# Changing a nanobody against ribonuclease VapC

The target is the bacterial ribonuclease VapC: MIVLDTNIVSEVMRPQPSASVLAWLNQQINHHLFITSVSIAEIGYGLRVLADGQRRKLLQSRFEQFIAQGFEYRILSFDNASARVYADIMGHRKEMGCPMSFPDAQIAAITRTHNSKLATRNIKDFQFCGLDLTNPFG

The starting nanobody, numbered sequentially along its chain: QVQLVESGGGLVQPGRSLRLSCAASGYTISTYTMAWYRQAPGKQRELVASIYSTGLTDYADSVKGRFTISRDNGKNTVYLQMNSLKPEDTAVYYCNVFVLGYWGQGTQVTVSS

A model of the two together, with the target as the first chain:
């Protein structure tokens, strides 16, 4: 079970995604890949603030086509269990002098709650969260 | 532009077979995971079968032993052999390039007496 951080999903939506990211994703079993409701919110907001036009419509379509690959069944929520894990992660990160953004801490909490790996470009942003991390960018 | 064109659907009686084809153009599929999905009316799209670039395959429990996914990289084509068809297999079948999210237009399979 592997949770994809927002930057991995965004990379796939680009016109020319990183070859290393695509190769890594295509080595994974399809139904072992998950995303979070936090990433839905982040990408959804990013699309909402784009100028209303063909670029926004194209990216919305790309996002819907990505989700249609079974991810609508594999969106992990920030629920009561993960909220309690969030408090532990944020407390520990404060003690270490390494504060996190709210979205990153929520993604970390969801990922840890499900005993999953996290795929992200920003390995350093998720250190000391009790996570198994991988960077598909290399 | 990547295009995926499914063919081979139709109306068949229960217990019969169909072979679906998915021809890809504008893109070489050999390094990608290819998949077949299906969507029955009023239902959500579901994964049926996957074929990885290594040749490894994976199937939904509902079709194991009846369906076989294969690919011919020389023809840039993916196939779904569907044996022992049941009315529950009635759906539009879609070809997909994982993880890029390219989809074909779909081909209708109807299993009815």
């Amino acid at each position: 079970m592997i949770v994809l951080d927002t930057n991995i999903v965004s990379e796939v939506m680009r016109p020319q995604p990183s070859a290393s990211v695509l190769a890594w994703l295509n080595q994974q079993i399809n139904h072992h890949l998950f995303i979070t409701s936090v990433s839905i919110a982040e990408i959804g907001y990013g699309l909402r603030v784009l100028a209303d036009g063909q670029r926004r419509k194209l990216l919305q379509s790309r996002f819907e086509q990505f989700i249609a690959q079974g991810f609508e069944y594999r969106i992990l929520s920030f629920d009561n269990a993960s909220a309690r894990v969030y408090a532990d992660i944020m407390g520990h990160r404060k003690e270490m002098g390494c504060p996190m953004s709210f979205p990153d801490a929520q993604i970390a909490a969801i990922t840890r709650t499900h005993n999953s790996k996290l795929a992200t470009r920003n390995i350093k942003d998720f250190q000391f969260c009790g996570l198994d991390l991988t960077n598909p960018f290399g | 532009q990547v295009q995926l064109v499914e063919s081979g659907g139709g109306l068949v009686q229960p217990g019969r077979s169909l072979r679906l084809s998915c021809a890809a153009s504008g893109y070489t599929i050999s390094t990608y995971t290819m998949a077949w999905y299906r969507q029955a009316p009023g239902k959500q799209r579901e994964l049926v079968a996957s074929i990885y670039s290594t040749g490894l395959t994976d199937y939904a429990d509902s079709v194991k032993g009846r369906f076989t996914i294969s690919r011919d990289n020389g023809k840039n084509t993916v196939y779904l052999q569907m044996n022992s068809l049941k009315p529950e297999d009635t759906a539009v079948y879609y070809c997909n390039v994982f993880v890029l999210g390219y989809w074909g237009q779909g081909t209708q399979v109807t299993v009815s007496s």

All structures and binding outcomes here come from computation rather than laboratory measurement.

## Variant 1

Q: Thr33, in the nanobody's CDR1 loop, makes a backbone hydrogen bond to the target's Asn26. What does T33L do?

A: Predicted binding is much weaker, and the nanobody has no reliable placement on the target. Leucine could make the same backbone bond, so its greater bulk or missing hydroxyl may be responsible.

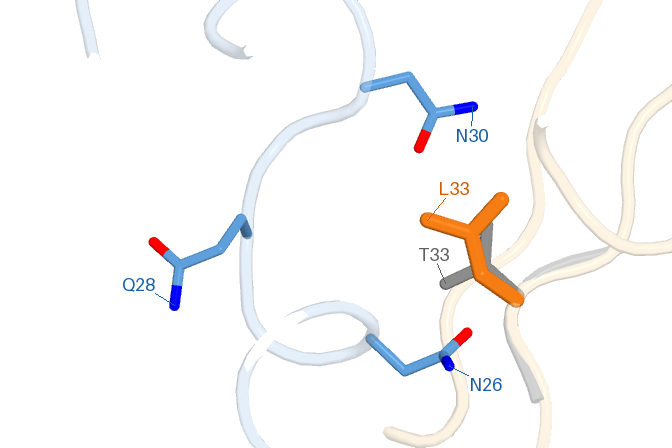
T33L overlaid on the earlier pose near Asn26 and Asn30, with the old side chain gray, the new one orange and target residues blue. Dashes in these pictures mark polar contacts in a single prediction; the discussion ignores those that don't recur across predictions.

## Variant 2

Q: Tyr52 in CDR2 rests against the target's Ile29. How does Y52F fare?

A: It is predicted to bind far worse, with an uncertain binding position. Only the hydroxyl is removed, which suggests that a polar tip matters beside this largely polar stretch of the target.

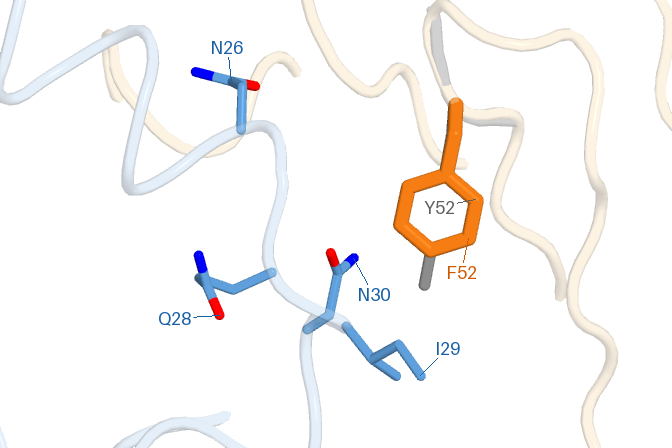
Y52F overlaid on the earlier pose near target Ile29 and Asn30.

## Variant 3

Q: Thr33 and CDR3's Gly101 hydrogen-bond through the backbone to the target's Asn26 and Gln69, respectively. What follows from T33S+G101A?

A: Predicted affinity is much lower, and no dependable complex emerges. Removing a methyl group at 33 could loosen the loop, while adding one at 101 could crowd it; their effects cannot be separated.

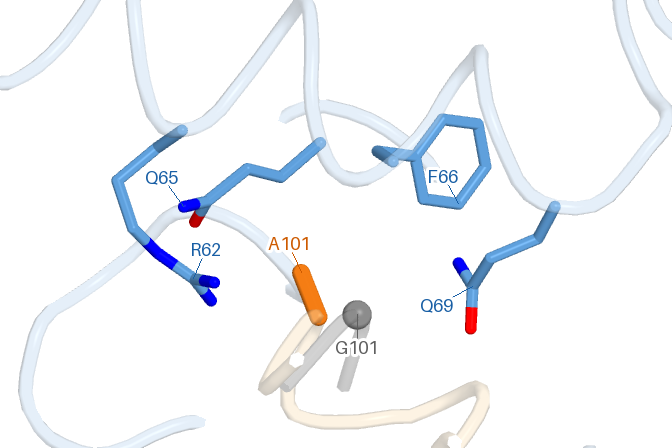
G101A overlaid on the earlier pose near target Gln65 and Gln69.

## Variant 4

Q: Tyr32 in CDR1 lies against the target's Asn26, and Tyr102 in CDR3 grazes its Arg62. What about Y32P+Y102F?

A: The pair is predicted to weaken binding greatly, leaving the contacts unclear. Proline removes an aromatic ring and constrains the backbone, but the hydroxyl lost at 102 may also matter.

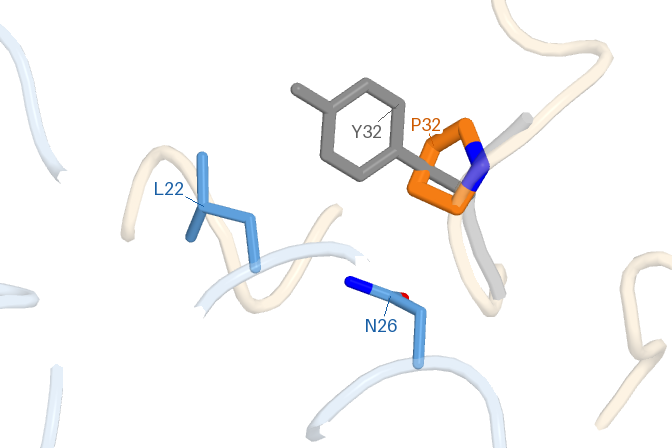
Y32P overlaid on the earlier pose near target Leu22 and Asn26.

## Variant 5

Q: Thr31 in CDR1 only brushes the target's Asn26. What is the effect of T31S?

A: Predicted binding is stronger, and this becomes the best design so far. Serine keeps the hydroxyl, drops a methyl group and meets Asn26 just as faintly, so its contacts do not explain the gain.

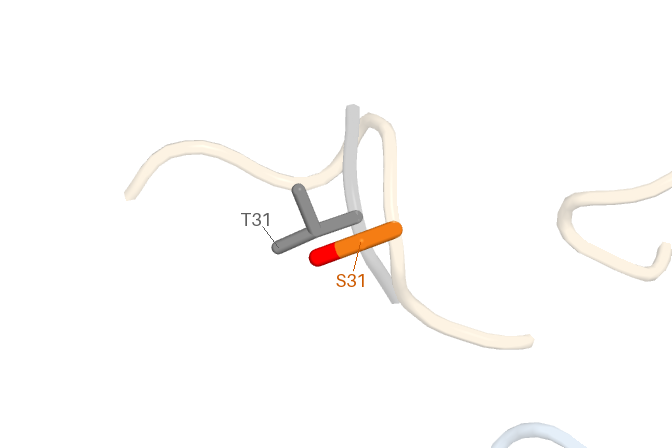
T31S, with no target residue near enough to be drawn.

## Variant 6

Q: The nanobody's Gly101 has a backbone hydrogen bond to the target's Gln69. What happens when G101Y is added to the T31S design?

A: The variant is expected to be a much weaker binder and cannot be placed with confidence. Glycine may supply a backbone shape or a close approach to the target helix that tyrosine cannot.

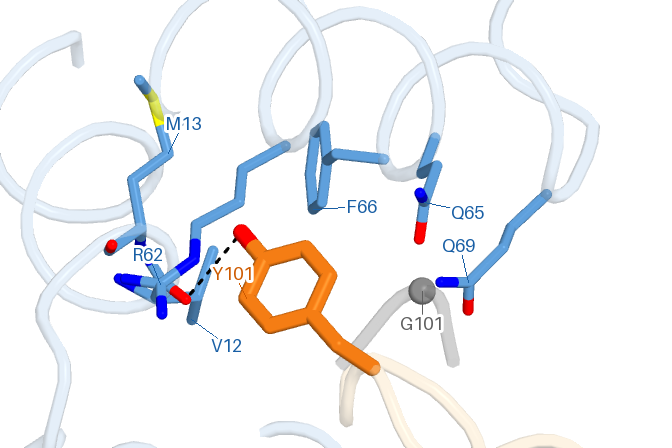
G101Y with target Arg62, Gln65, Phe66 and Gln69.

## Variant 7

Q: The nanobody's Tyr52 now hydrogen-bonds to the target's Asn30 as well as touching Ile29, while Val97 in CDR3 skims Gln69. How does Y52D+V97F compare?

A: Predicted affinity is far lower, with no trustworthy binding geometry. Aspartate is short and its charged side chain cannot donate a hydrogen bond, while phenylalanine may crowd the base of CDR3. Either could be the cause.

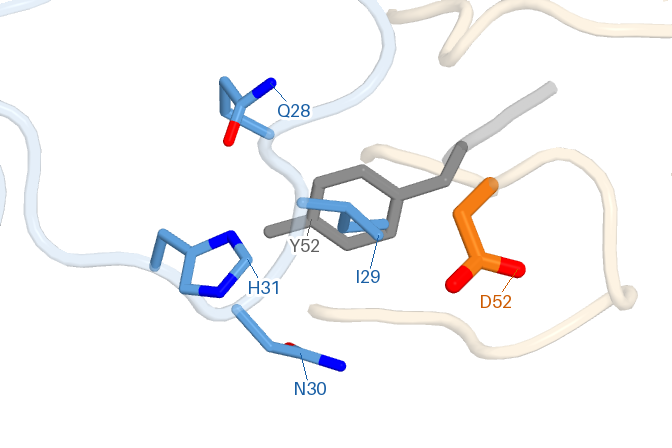
Y52D with target Ile29, Asn30 and His31.

## Variant 8

Q: With the nanobody's Tyr52 contacting the target's Ile29 and Asn30, what does Y52R do?

A: Predicted binding is about the same, so the T31S design stays. Arg52 trades those contacts for a hydrogen bond to the backbone of target Gln27, and the nanobody's Ser50 loses its bond to Asn30. Arginine and tyrosine can both donate a hydrogen bond at long reach, which phenylalanine and aspartate cannot, and that may be what this position needs.

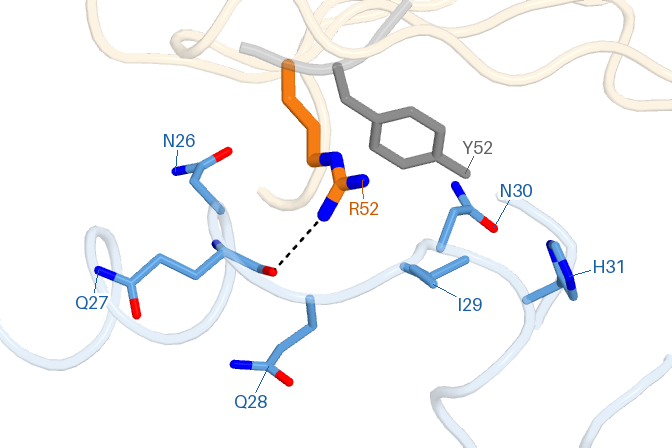
Y52R with target Gln27, Ile29 and Asn30.

## Variant 9

Q: Val99 in CDR3 nestles among the target's Val12, Leu25 and Phe66, with a backbone hydrogen bond to Gln69. What comes of V99Q?

A: It is predicted to bind much worse, and its position on the target is unresolved. A longer, polar side chain probably fits poorly among these hydrophobic residues, which offer its amide no partner.

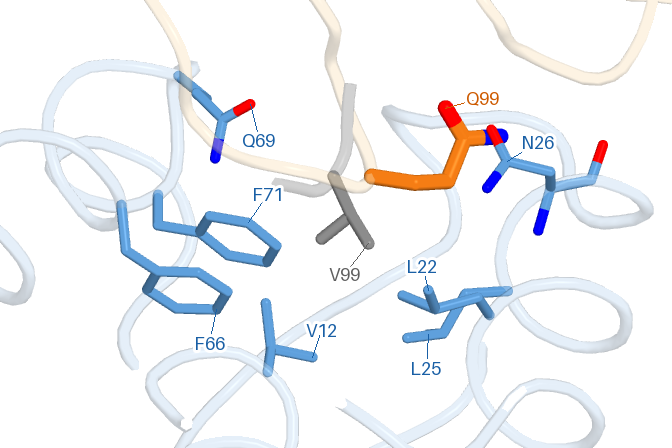
V99Q overlaid on the earlier pose near target Val12, Leu25 and Phe66.

## Variant 10

Q: Next to the nanobody's Val99 in that hydrophobic patch, Leu100 touches the target's Leu22 and makes a backbone hydrogen bond to Arg62. What does V99A+L100V do?

A: Predicted affinity is higher, making T31S+V99A+L100V the best design so far. Ala99 keeps Leu25 and the Gln69 bond but gives up Val12 and Phe66, while Val100 retains both of leucine's contacts. Elsewhere in the nanobody, Phe98 gains a backbone hydrogen bond to Asn26 and Gly101 loses its bond to Gln69. Smaller nonpolar side chains may let the loop settle differently, though neither change can be credited alone.

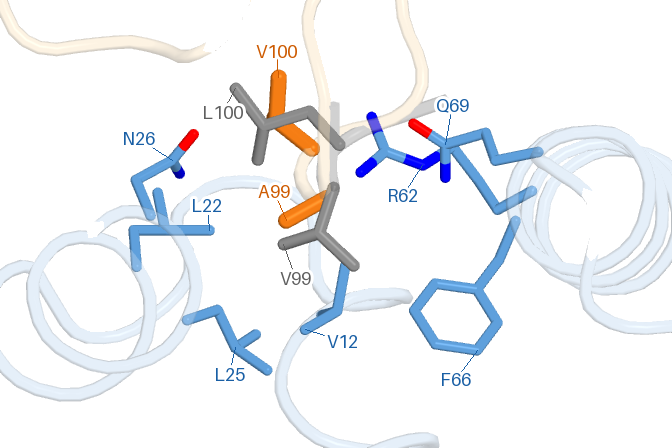
V99A+L100V with target Leu22, Leu25, Arg62 and Phe66.

## Variant 11

Q: The nanobody's Ser31 grazes the target's Asn26. Phe98 in CDR3 has a backbone bond to Asn26 and sits against Asn30, Leu33, Gln69 and Phe71. How does S31E+F98W fare?

A: Predicted binding is far weaker. Glu31 still only grazes Asn26, while Trp98 keeps the ring's neighbors and adds Leu25 but loses the backbone bond. The larger ring may displace the loop, although the new charge at 31 could contribute too.

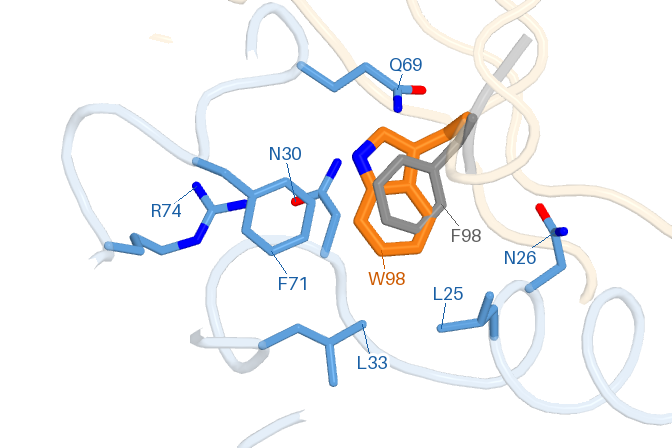
F98W with target Leu25, Asn26, Leu33 and Phe71.

## Variant 12

Q: The nanobody's Tyr32 leans on the target's Asn26. What is the result of Y32I?

A: This change is predicted to weaken binding sharply, leaving no well-defined complex. A flat aromatic ring may suit the asparagine amide, or support CDR1, in a way that isoleucine and proline cannot.

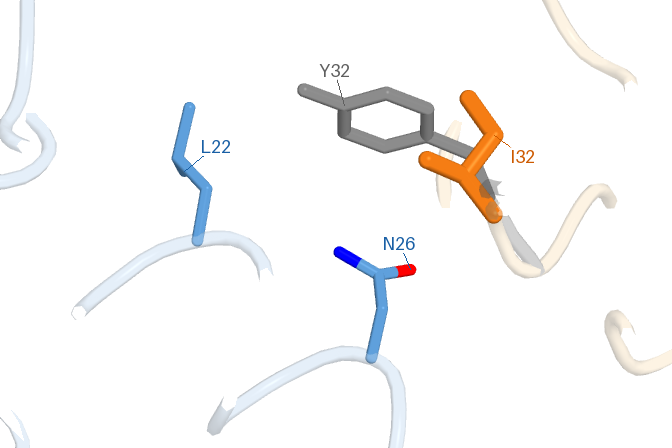
Y32I overlaid on the earlier pose near target Leu22 and Asn26.

## Variant 13

Q: The nanobody's Ala99 touches the target's Leu25 and has a backbone bond to Gln69, while Tyr102 brushes Arg62. What about A99R+Y102Q?

A: The variant is expected to be a far weaker binder, with contacts too uncertain to read. Arginine would push a large, charged group into the patch where glutamine also fared poorly, though losing the ring at 102 may play a part.

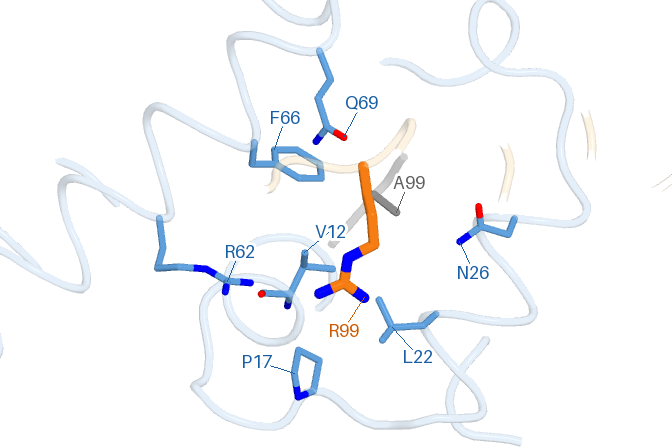
A99R overlaid on the earlier pose near target Val12, Leu22 and Phe66.

## Variant 14

Q: Asn96, at the start of CDR3, touches and hydrogen-bonds to the target's Gln69. What does N96Q do?

A: Predicted affinity is much lower, and no convincing arrangement is found. Glutamine offers the same amide one carbon farther out, so the fit against Gln69 seems to depend on length.

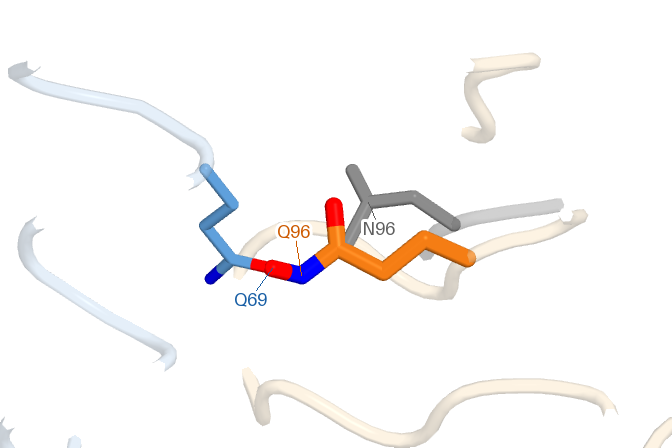
N96Q with target Gln69.

## Variant 15

Q: The nanobody's Phe98 meets the target's Asn30, Leu33, Gln69 and Phe71, and Val100 meets Leu22; their backbones bond to Asn26 and Arg62, respectively. What follows from F98H+V100D?

A: The pair is predicted to bind far worse, and its placement is unreliable. Both changes put polar groups against hydrophobic surface, a likely cost that any attraction between aspartate and Arg62 apparently does not offset. Their separate shares are unknown.

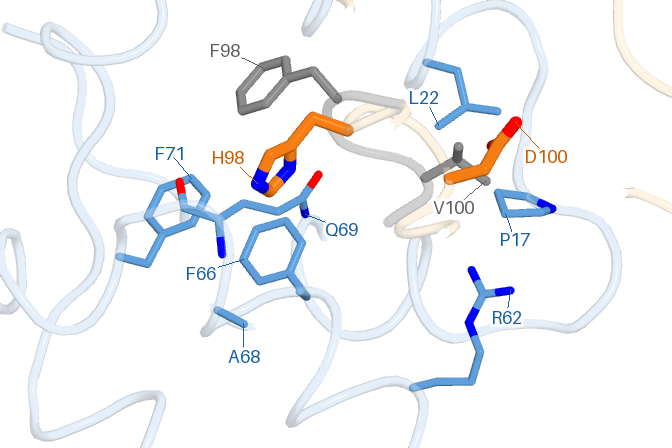
F98H+V100D overlaid on the earlier pose near target Leu22, Arg62 and Phe71.

## What the predictions favor

The best design overall carries T31S+V99A+L100V. It is predicted to bind far better than the starting nanobody, with moderate confidence in the modelled interface.

Its sequence is: QVQLVESGGGLVQPGRSLRLSCAASGYTISSYTMAWYRQAPGKQRELVASIYSTGLTDYADSVKGRFTISRDNGKNTVYLQMNSLKPEDTAVYYCNVFAVGYWGQGTQVTVSS

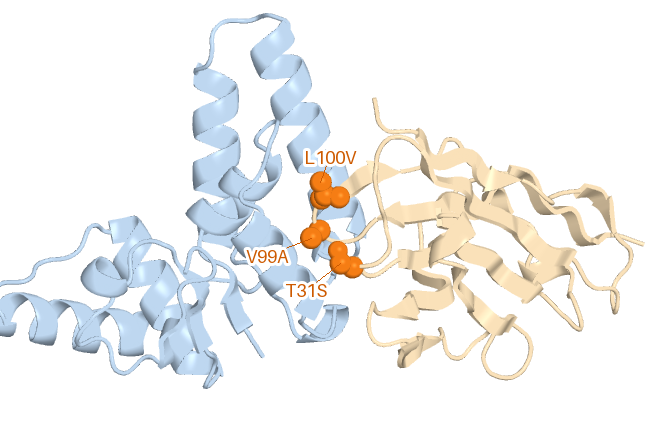
The final complex, with the target pale blue, the nanobody pale orange and the changed side chains as orange spheres.

CDR3 carries much of the interface. The predictions favor phenylalanine at 98 against the target's Leu33 and Phe71, and small nonpolar side chains at 99 and 100 against its Leu25 and Leu22. They also favor keeping Gly101 and the short amide of Asn96.

The target's Gln69 is a hub, contacted by the nanobody's Asn96, Phe98 and Ala99 and by framework residues Tyr37 and Trp103. Those framework positions were never varied, nor was Gln44, which hydrogen-bonds to the target's Tyr73.

Near the target's Asn26, the preferred CDR1 residues are Ser31, Tyr32 and Thr33. Position 52 appears to need a long hydrogen-bond donor, either tyrosine or arginine.

The predictions argue against polar or charged groups in the hydrophobic patch, extra bulk at 33, 96 or 101, and loss of the ring at 32 or the polar tip at 52.